Scientist: The starting design is a 69-residue minibinder against an endolysin from an unclassified Caudoviricetes phage.

Target: MFNRNPAFEAGVIDQALRHVGYRSQPNRQSAMQIKGYAGKPWNGTFVDRVLHDAFGDFAEVRFVSTVAALGFYAARNRLYRKARPGDVVFFNFASNPQEAFEQPHVGIVTEVRKDGSFRTVEGETAPGNPQGSQLADGVFERTRYRSDVLAFVRPEPRTVSKPEGVEPTAVKMSYFESNGETVKRAVEKVQIALNIARPALSFNRGKRDPLFKSGLGLYARETGHVANRGEITMPVLQTLEDETGLGVQP

Starting binder: YSEEEIKEGLDALEKLAEKLGDEELYFAYDLLKHKFDNGKFLSDSDLKFLKFIADYYKNGKKFFVLISD

The two are predicted to dock like this:
Amino acid sequence: MFNRNPAFEAGVIDQALRHVGYRSQPNRQSAMQIKGYAGKPWNGTFVDRVLHDAFGDFAEVRFVSTVAALGFYAARNRLYRKARPGDVVFFNFASNPQEAFEQPHVGIVTEVRKDGSFRTVEGETAPGNPQGSQLADGVFERTRYRSDVLAFVRPEPRTVSKPEGVEPTAVKMSYFESNGETVKRAVEKVQIALNIARPALSFNRGKRDPLFKSGLGLYARETGHVANRGEITMPVLQTLEDETGLGVQP
Amino acid sequence: YSEEEIKEGLDALEKLAEKLGDEELYFAYDLLKHKFDNGKFLSDSDLKFLKFIADYYKNGKKFFVLISD
């Protein structure tokens, strides 16, 4: 069995360390937050940024919701009890579930020590020394202990890329009979929806090629439609709309 | 998994999404609820995710996970 590629570990750690010392000061939008999340907990979006910078479009899952990310790995039997460098660690610091950290707090493991402690880089945390600011508003290195840990996960790049996000606009059947940018954008929207519905599917962006036809055909068969030609049909698009929120008009 | 177990997971997912104001959990709920209500195939990972959510919602800070090491 292959061990995880050591370059992935080093890449994740290097990306995390680049941000040490950052603070989301008052009246400053955090560079670690996704647009529209300003003023919300951002320890997950820090990890999300680190993994995106390390893996690009091949990041496996978003860390905007740390519960959803934990569930992604749990569902795939990929939770670990022992730290390794480059892991994402999930913490539960709350003594009461209704207090801070109801979402698991997350960080990147940078070093594992023989005494069972480990070093992390974390967003939305304090410096971890008595002379430093105690505000949990920055990216800092910490020493952490297993007693606080829910799990470790070991992110790897996916083998297929996810298409870029698409603005919520409808597709119409007539767009697939058009040319140029209209058909390219329509195919791209369907490709994104197919990837949301079936994360293993990957496509040549905007291309109505054999790969797209095969992925659409697979989806059609799995959802109970005729798939003989892998063609775009209203019933398949409506099923895709129902599953993913793709806007679909006749 | 039984229909009751799936319903428990969906209920927990909806409640957890509301409690946390979590758009990603709402999106997961919408997708999995749609599959269940329309008799569509729920994958092994879909079912395991719902089971995880049910356990997480019930146990909160006492959550225990299976470890593969």

How does it sit?

Colleague: The structures and the effects on binding all come from computation, not measurement. Binder L25 in helix 2, and K48, F49, F52 and Y56 in helix 3, lie against the target helix around G71. Binder L20 touches target E102 and Q103, while D22 hydrogen-bonds to target S65 and Q103. The binder's tail runs along the target loop at L79 to R81.

Scientist: Each step mutates the best binder so far, the parent. What does L20V do?

Colleague: It is expected to hurt badly. In helix 1, leucine reaches both target E102 and Q103. Valine keeps only E102 and the binder shifts, so the shorter side chain probably cannot span this patch.

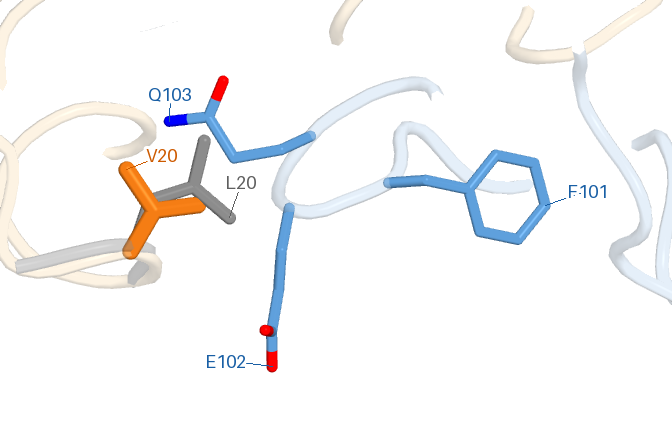
L20V beside target F101, E102 and Q103, with the old side chain gray, the new one orange and the target blue. These views use one predicted model apiece and draw its polar contacts as dashes; the text follows the consensus of the predictions, so the two can differ.

Scientist: And H34N, in helix 2?

Colleague: That is computed to be unfavorable. The binder moves, but neither histidine nor asparagine has a lasting contact with the target, so the contacts leave the loss unexplained.

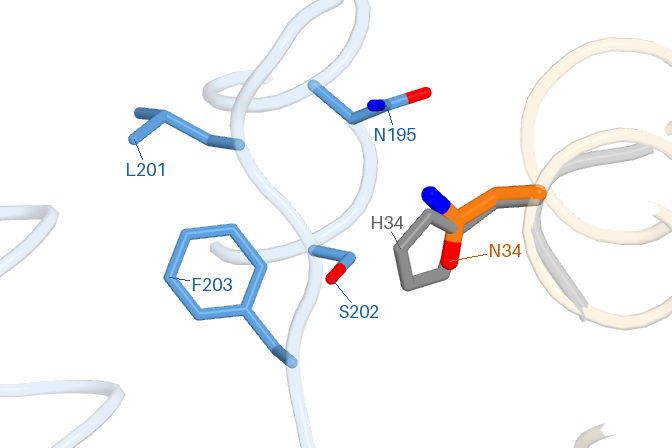
H34N with target N195, L201, S202 and F203.

Scientist: What about F27Y+F49T?

Colleague: The pair is predicted to be severely damaging, and no reliable binding pose emerges. Binder F27 has no regular target partner, whereas F49 rests on target G71. Losing that ring is the likelier cause, though this step cannot separate the mutations.

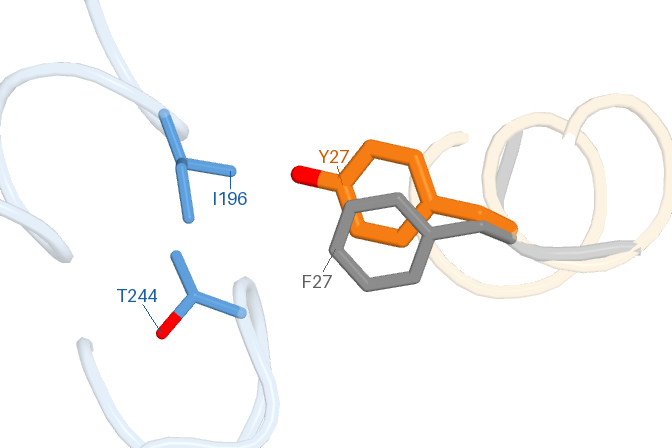
F27Y with target I196 and T244.

Scientist: How does F49D fare?

Colleague: It is expected to hurt greatly, again leaving the placement uncertain. Target G71 has no side chain, so it exposes a flat patch of helix that a ring can cover. Aspartate presumably covers it poorly and brings a charge that is costly to bury.

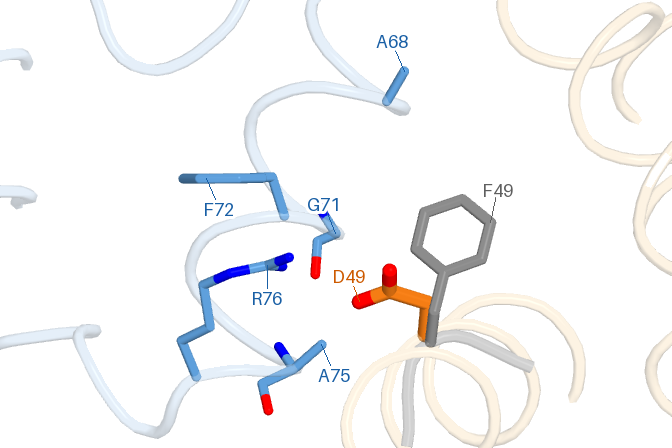
F49D with target A68, G71, F72, A75 and R76.

Scientist: What happens with L25F?

Colleague: It is computed to be highly unfavorable. Leucine fits against target V67 and A68, but with phenylalanine the complex has no dependable arrangement. Both are hydrophobic, so the ring's size or shape may be the problem.

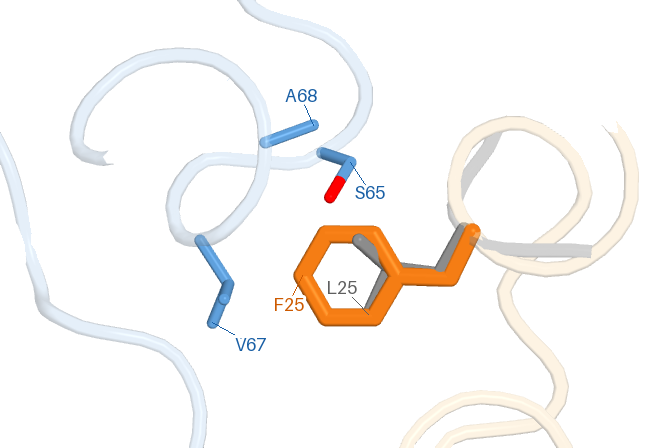
L25F with target S65, V67 and A68.

Scientist: And F52R?

Colleague: The prediction is heavy damage, with no trustworthy pose. The phenylalanine covers target L70, G71 and A74, a nonpolar surface that likely offers little to a charged arginine. The starting design is still the parent.

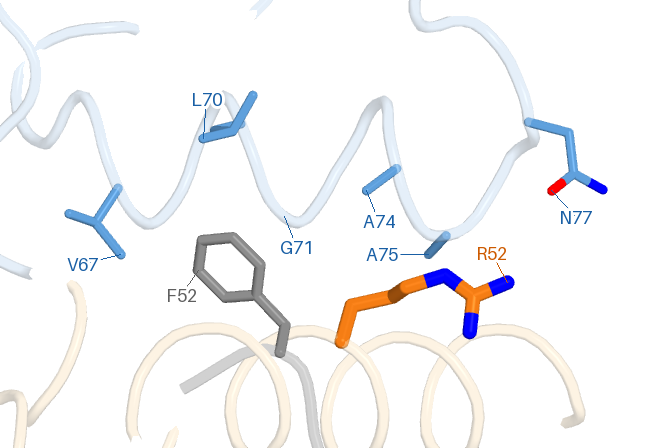
F52R with target V67, L70, G71, A74, A75 and N77.

Scientist: What does S68K do in the tail?

Colleague: It is predicted to be advantageous, and it enters the parent. Serine touches target Y80 and shares a backbone hydrogen bond with L79. Lysine keeps both, lies against target N77, hydrogen-bonds to its backbone, and adds a backbone pairing with R81. As the binder resettles, its V65 meets target A74. The longer side chain seems to help fasten the tail along the loop.

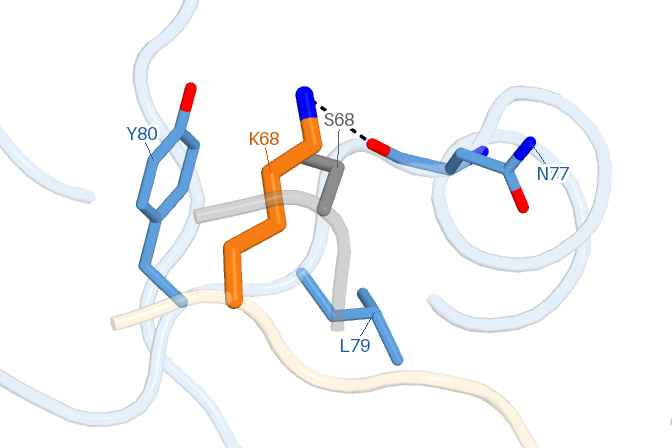
S68K with target N77, L79 and Y80.

Scientist: What about E23P+F27Y?

Colleague: Together they are expected to help, and both carry forward. Binder E23 only grazes target Y37 and K40, while proline settles against Y37. Position 27 still lacks a consistent contact. In the shifted pose, binder Y56 hydrogen-bonds to the backbone of target E102 and binder F63 meets target L70, though binder K61 leaves target P97. Proline suits a helix's first turn and packs well on aromatic rings, but neither mutation can be credited alone.

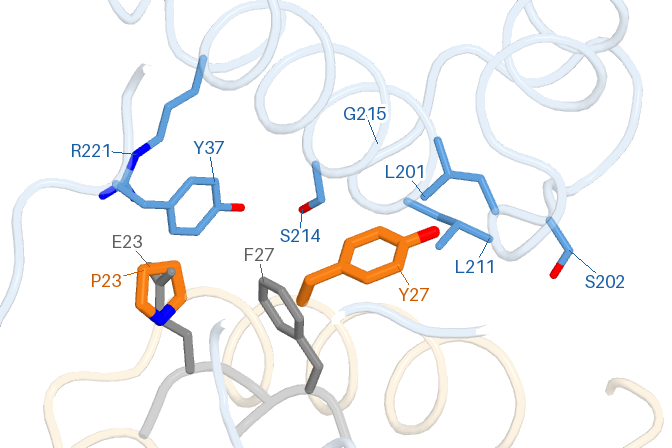
E23P+F27Y with target residues including Y37, L201, S202 and L211.

Scientist: On that parent, how does K48R+F63V do?

Colleague: It is computed to be unfavorable. Arginine keeps lysine's contact with target A75 and adds a hydrogen bond to its backbone. Valine, however, loses the ring's hold on target L70 and L150. Binder V65 also leaves target A74, and binder I67 loses its backbone bond to target R81. A looser tail is plausible, but either mutation could contribute.

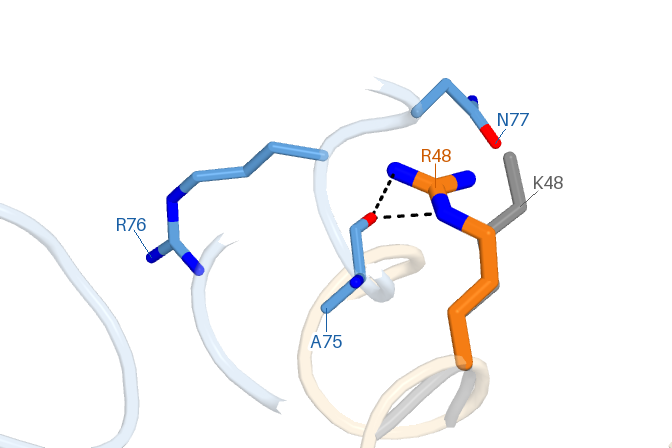
K48R with target A75, R76 and N77.

Scientist: And H34S?

Colleague: It is predicted to be tolerated, with no real change, so the parent stays. Unlike histidine, serine hydrogen-bonds to target N204. Binder E24 and Y27 also reach target L218, and Y27 bonds to the backbone of target S202. These extra contacts outside the main site bring no evident benefit.

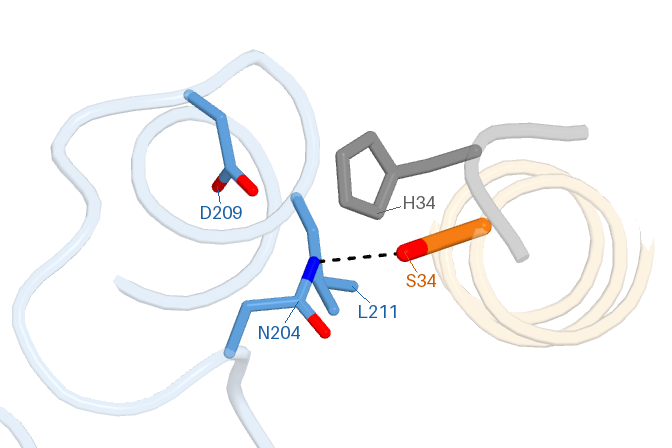
H34S with target N204, D209 and L211.

Scientist: What does I67V do?

Colleague: It is expected to hurt. Valine still touches target L79, Y80 and R81, but isoleucine's backbone hydrogen bond to R81 disappears. With one carbon fewer, it may seat the tail less snugly.

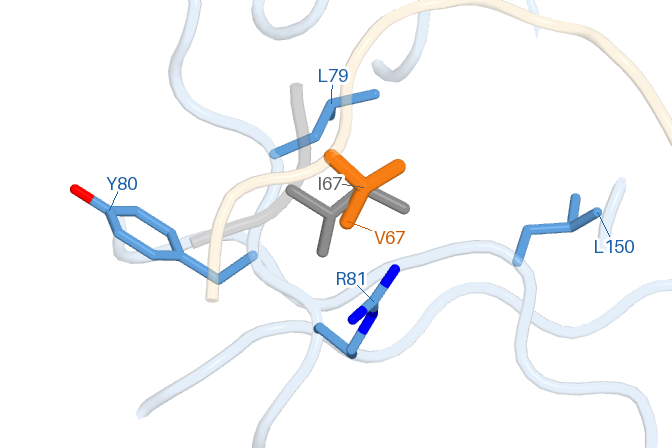
I67V with target L79, Y80, R81 and L150.

Scientist: And S45D+I67V?

Colleague: That combination is computed to be strongly unfavorable. In helix 3, serine only brushes target A75 and R76, while aspartate forms a salt bridge with R76. Valine keeps its neighbors and, this time, the backbone bond, so losing that bond cannot be the whole story at position 67. The contacts do not explain a drop this large.

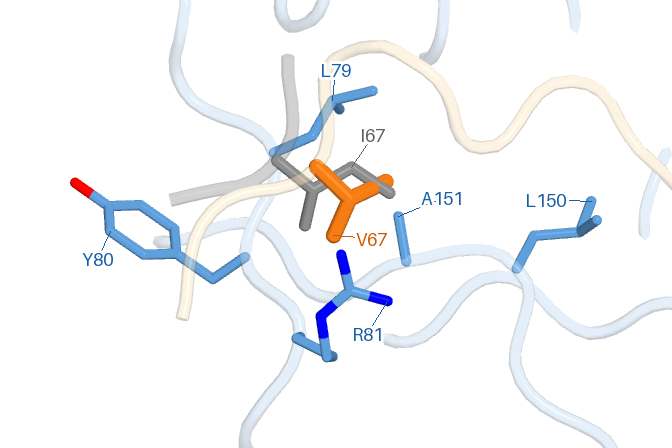
I67V with target L79, Y80, R81, L150 and A151.

Scientist: How about K19I+I67V?

Colleague: It is predicted to be damaging. In helix 1, isoleucine lies against target F101 just as lysine does. Valine again lacks the bond to target R81, and the shifted binder loses the contact between its V65 and target A74. Since I67V is unfavorable alone, K19I's own effect is unclear.

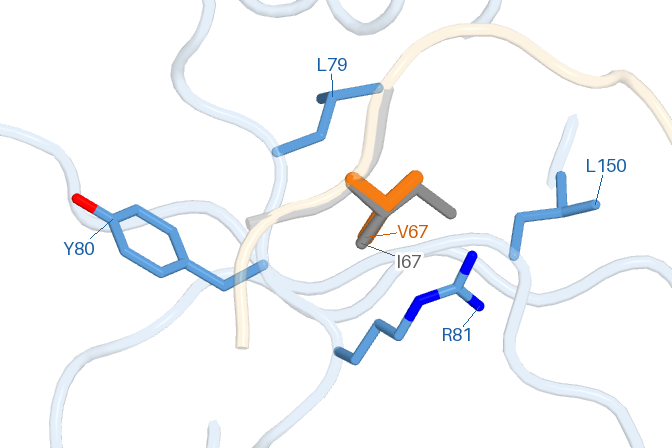
I67V with target L79, Y80, R81 and L150.

Scientist: What does S45D do by itself?

Colleague: It is expected to hurt. The salt bridge with target R76 forms again, but the binder shifts and its F63 trades target L70 for L79. An exposed ion pair competes with water and may not repay the disturbed packing.

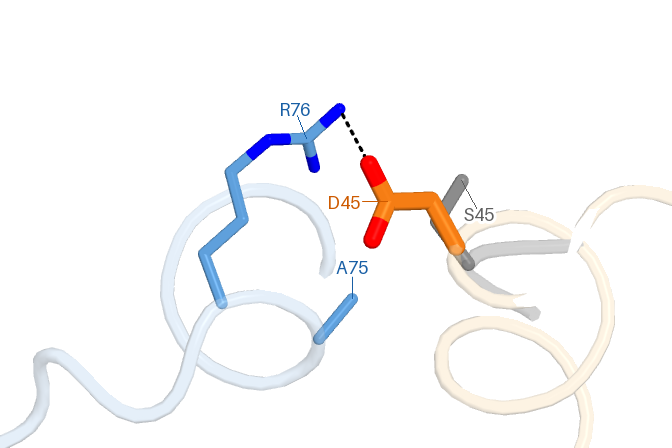
S45D with target A75 and R76.

Scientist: And K48R+I67V?

Colleague: The computed effect is unfavorable. Arginine again bonds to the backbone of target A75, while valine loses the bond to target R81 and binder V65 comes off target A74. Whatever arginine offers, it does not make up for the valine.

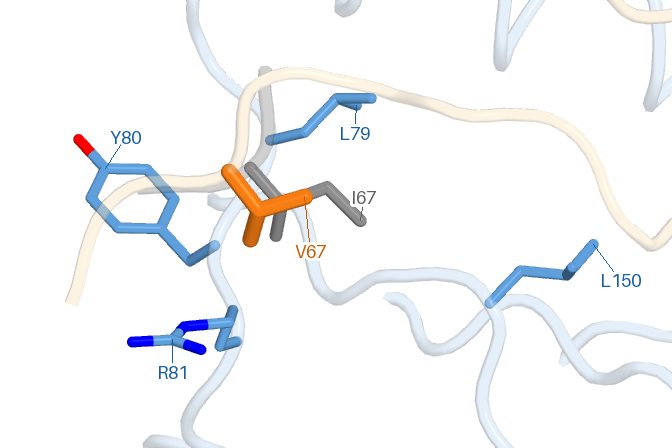
I67V with target L79, Y80, R81 and L150.

Scientist: What about L66F?

Colleague: It is predicted to be neutral and is not kept. Leucine hardly reaches target L79, whereas phenylalanine sits on target A74, which binder V65 gives up. The tail rearranges: binder F63 moves from target L70 to L79, and binder I67 gains target A151 but loses its bond to R81. Gains and losses appear to cancel.

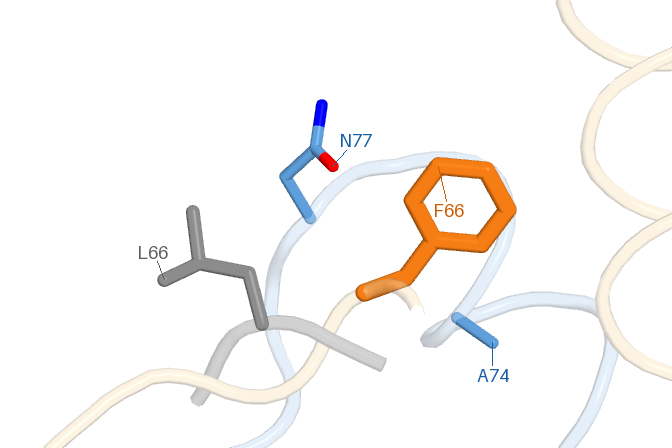
L66F with target A74 and N77.

Scientist: How does E24D+F52Y fare?

Colleague: It is expected to hurt a great deal. Glutamate hydrogen-bonds to target Y37, while the shorter aspartate bonds to the backbone of target S65 instead. Tyrosine covers the same patch as F52 but adds a polar hydroxyl. The binder shifts, losing the hydrogen bonds from its D22 to target Q103 and from its Y56 to target E102. Either mutation, or both, could be responsible.

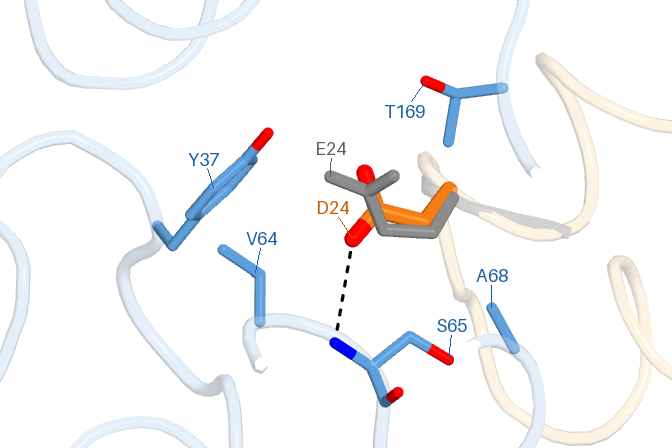
E24D with target Y37, V64, S65, A68 and T169.

Scientist: And Y57F, in helix 3?

Colleague: It is computed to be very unfavorable. Tyrosine only skims target F101, and phenylalanine skims A100 and F101, so the contacts do not account for it. The hydroxyl might support the binder's own structure, but that is a guess.

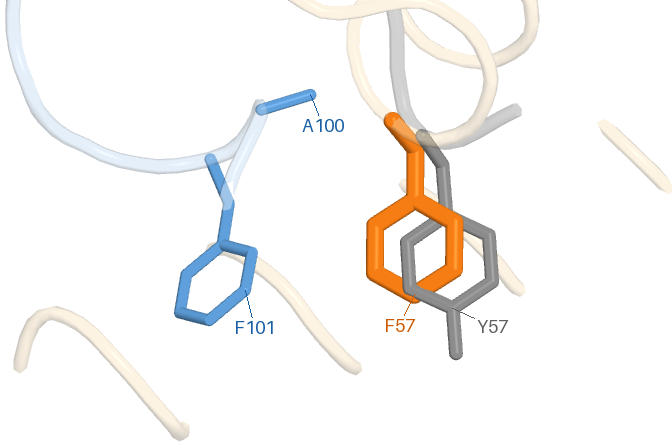
Y57F with target A100 and F101.

Scientist: Which design comes out best overall?

Colleague: The one carrying E23P+F27Y+S68K. It is predicted to bind better than the start, with a confidently modelled interface.

Final binder: YSEEEIKEGLDALEKLAEKLGDPELYYAYDLLKHKFDNGKFLSDSDLKFLKFIADYYKNGKKFFVLIKD

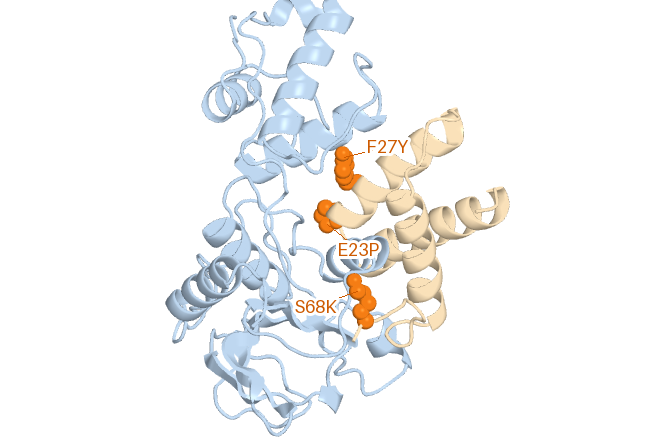
The final complex, with the target pale blue, the binder pale orange and the side chains that differ from the start as orange spheres.

Scientist: So what does this target want from a binder?

Colleague: The predictions favor nonpolar cover for the target helix from V67 to A75, with phenylalanines at binder positions 49 and 52 and leucine at 25. They favor a tail held along target N77 to R81 by isoleucine at 67, lysine at 68 and backbone hydrogen bonds, with binder F63 resting on target L70 and L150.

Around that core, binder L20, D22, Y56 and K61 hold the target stretch from E99 to P104, and binder P23 and E24 meet target Y37, though of these only L20 is varied alone. Tyrosine is preferred to phenylalanine at binder position 57.

The predictions argue against charges at binder positions 49 and 52, a ring at 25, valine at 20 or 67, asparagine at 34 and aspartate at 45. An added hydrogen bond or salt bridge is not by itself expected to improve binding.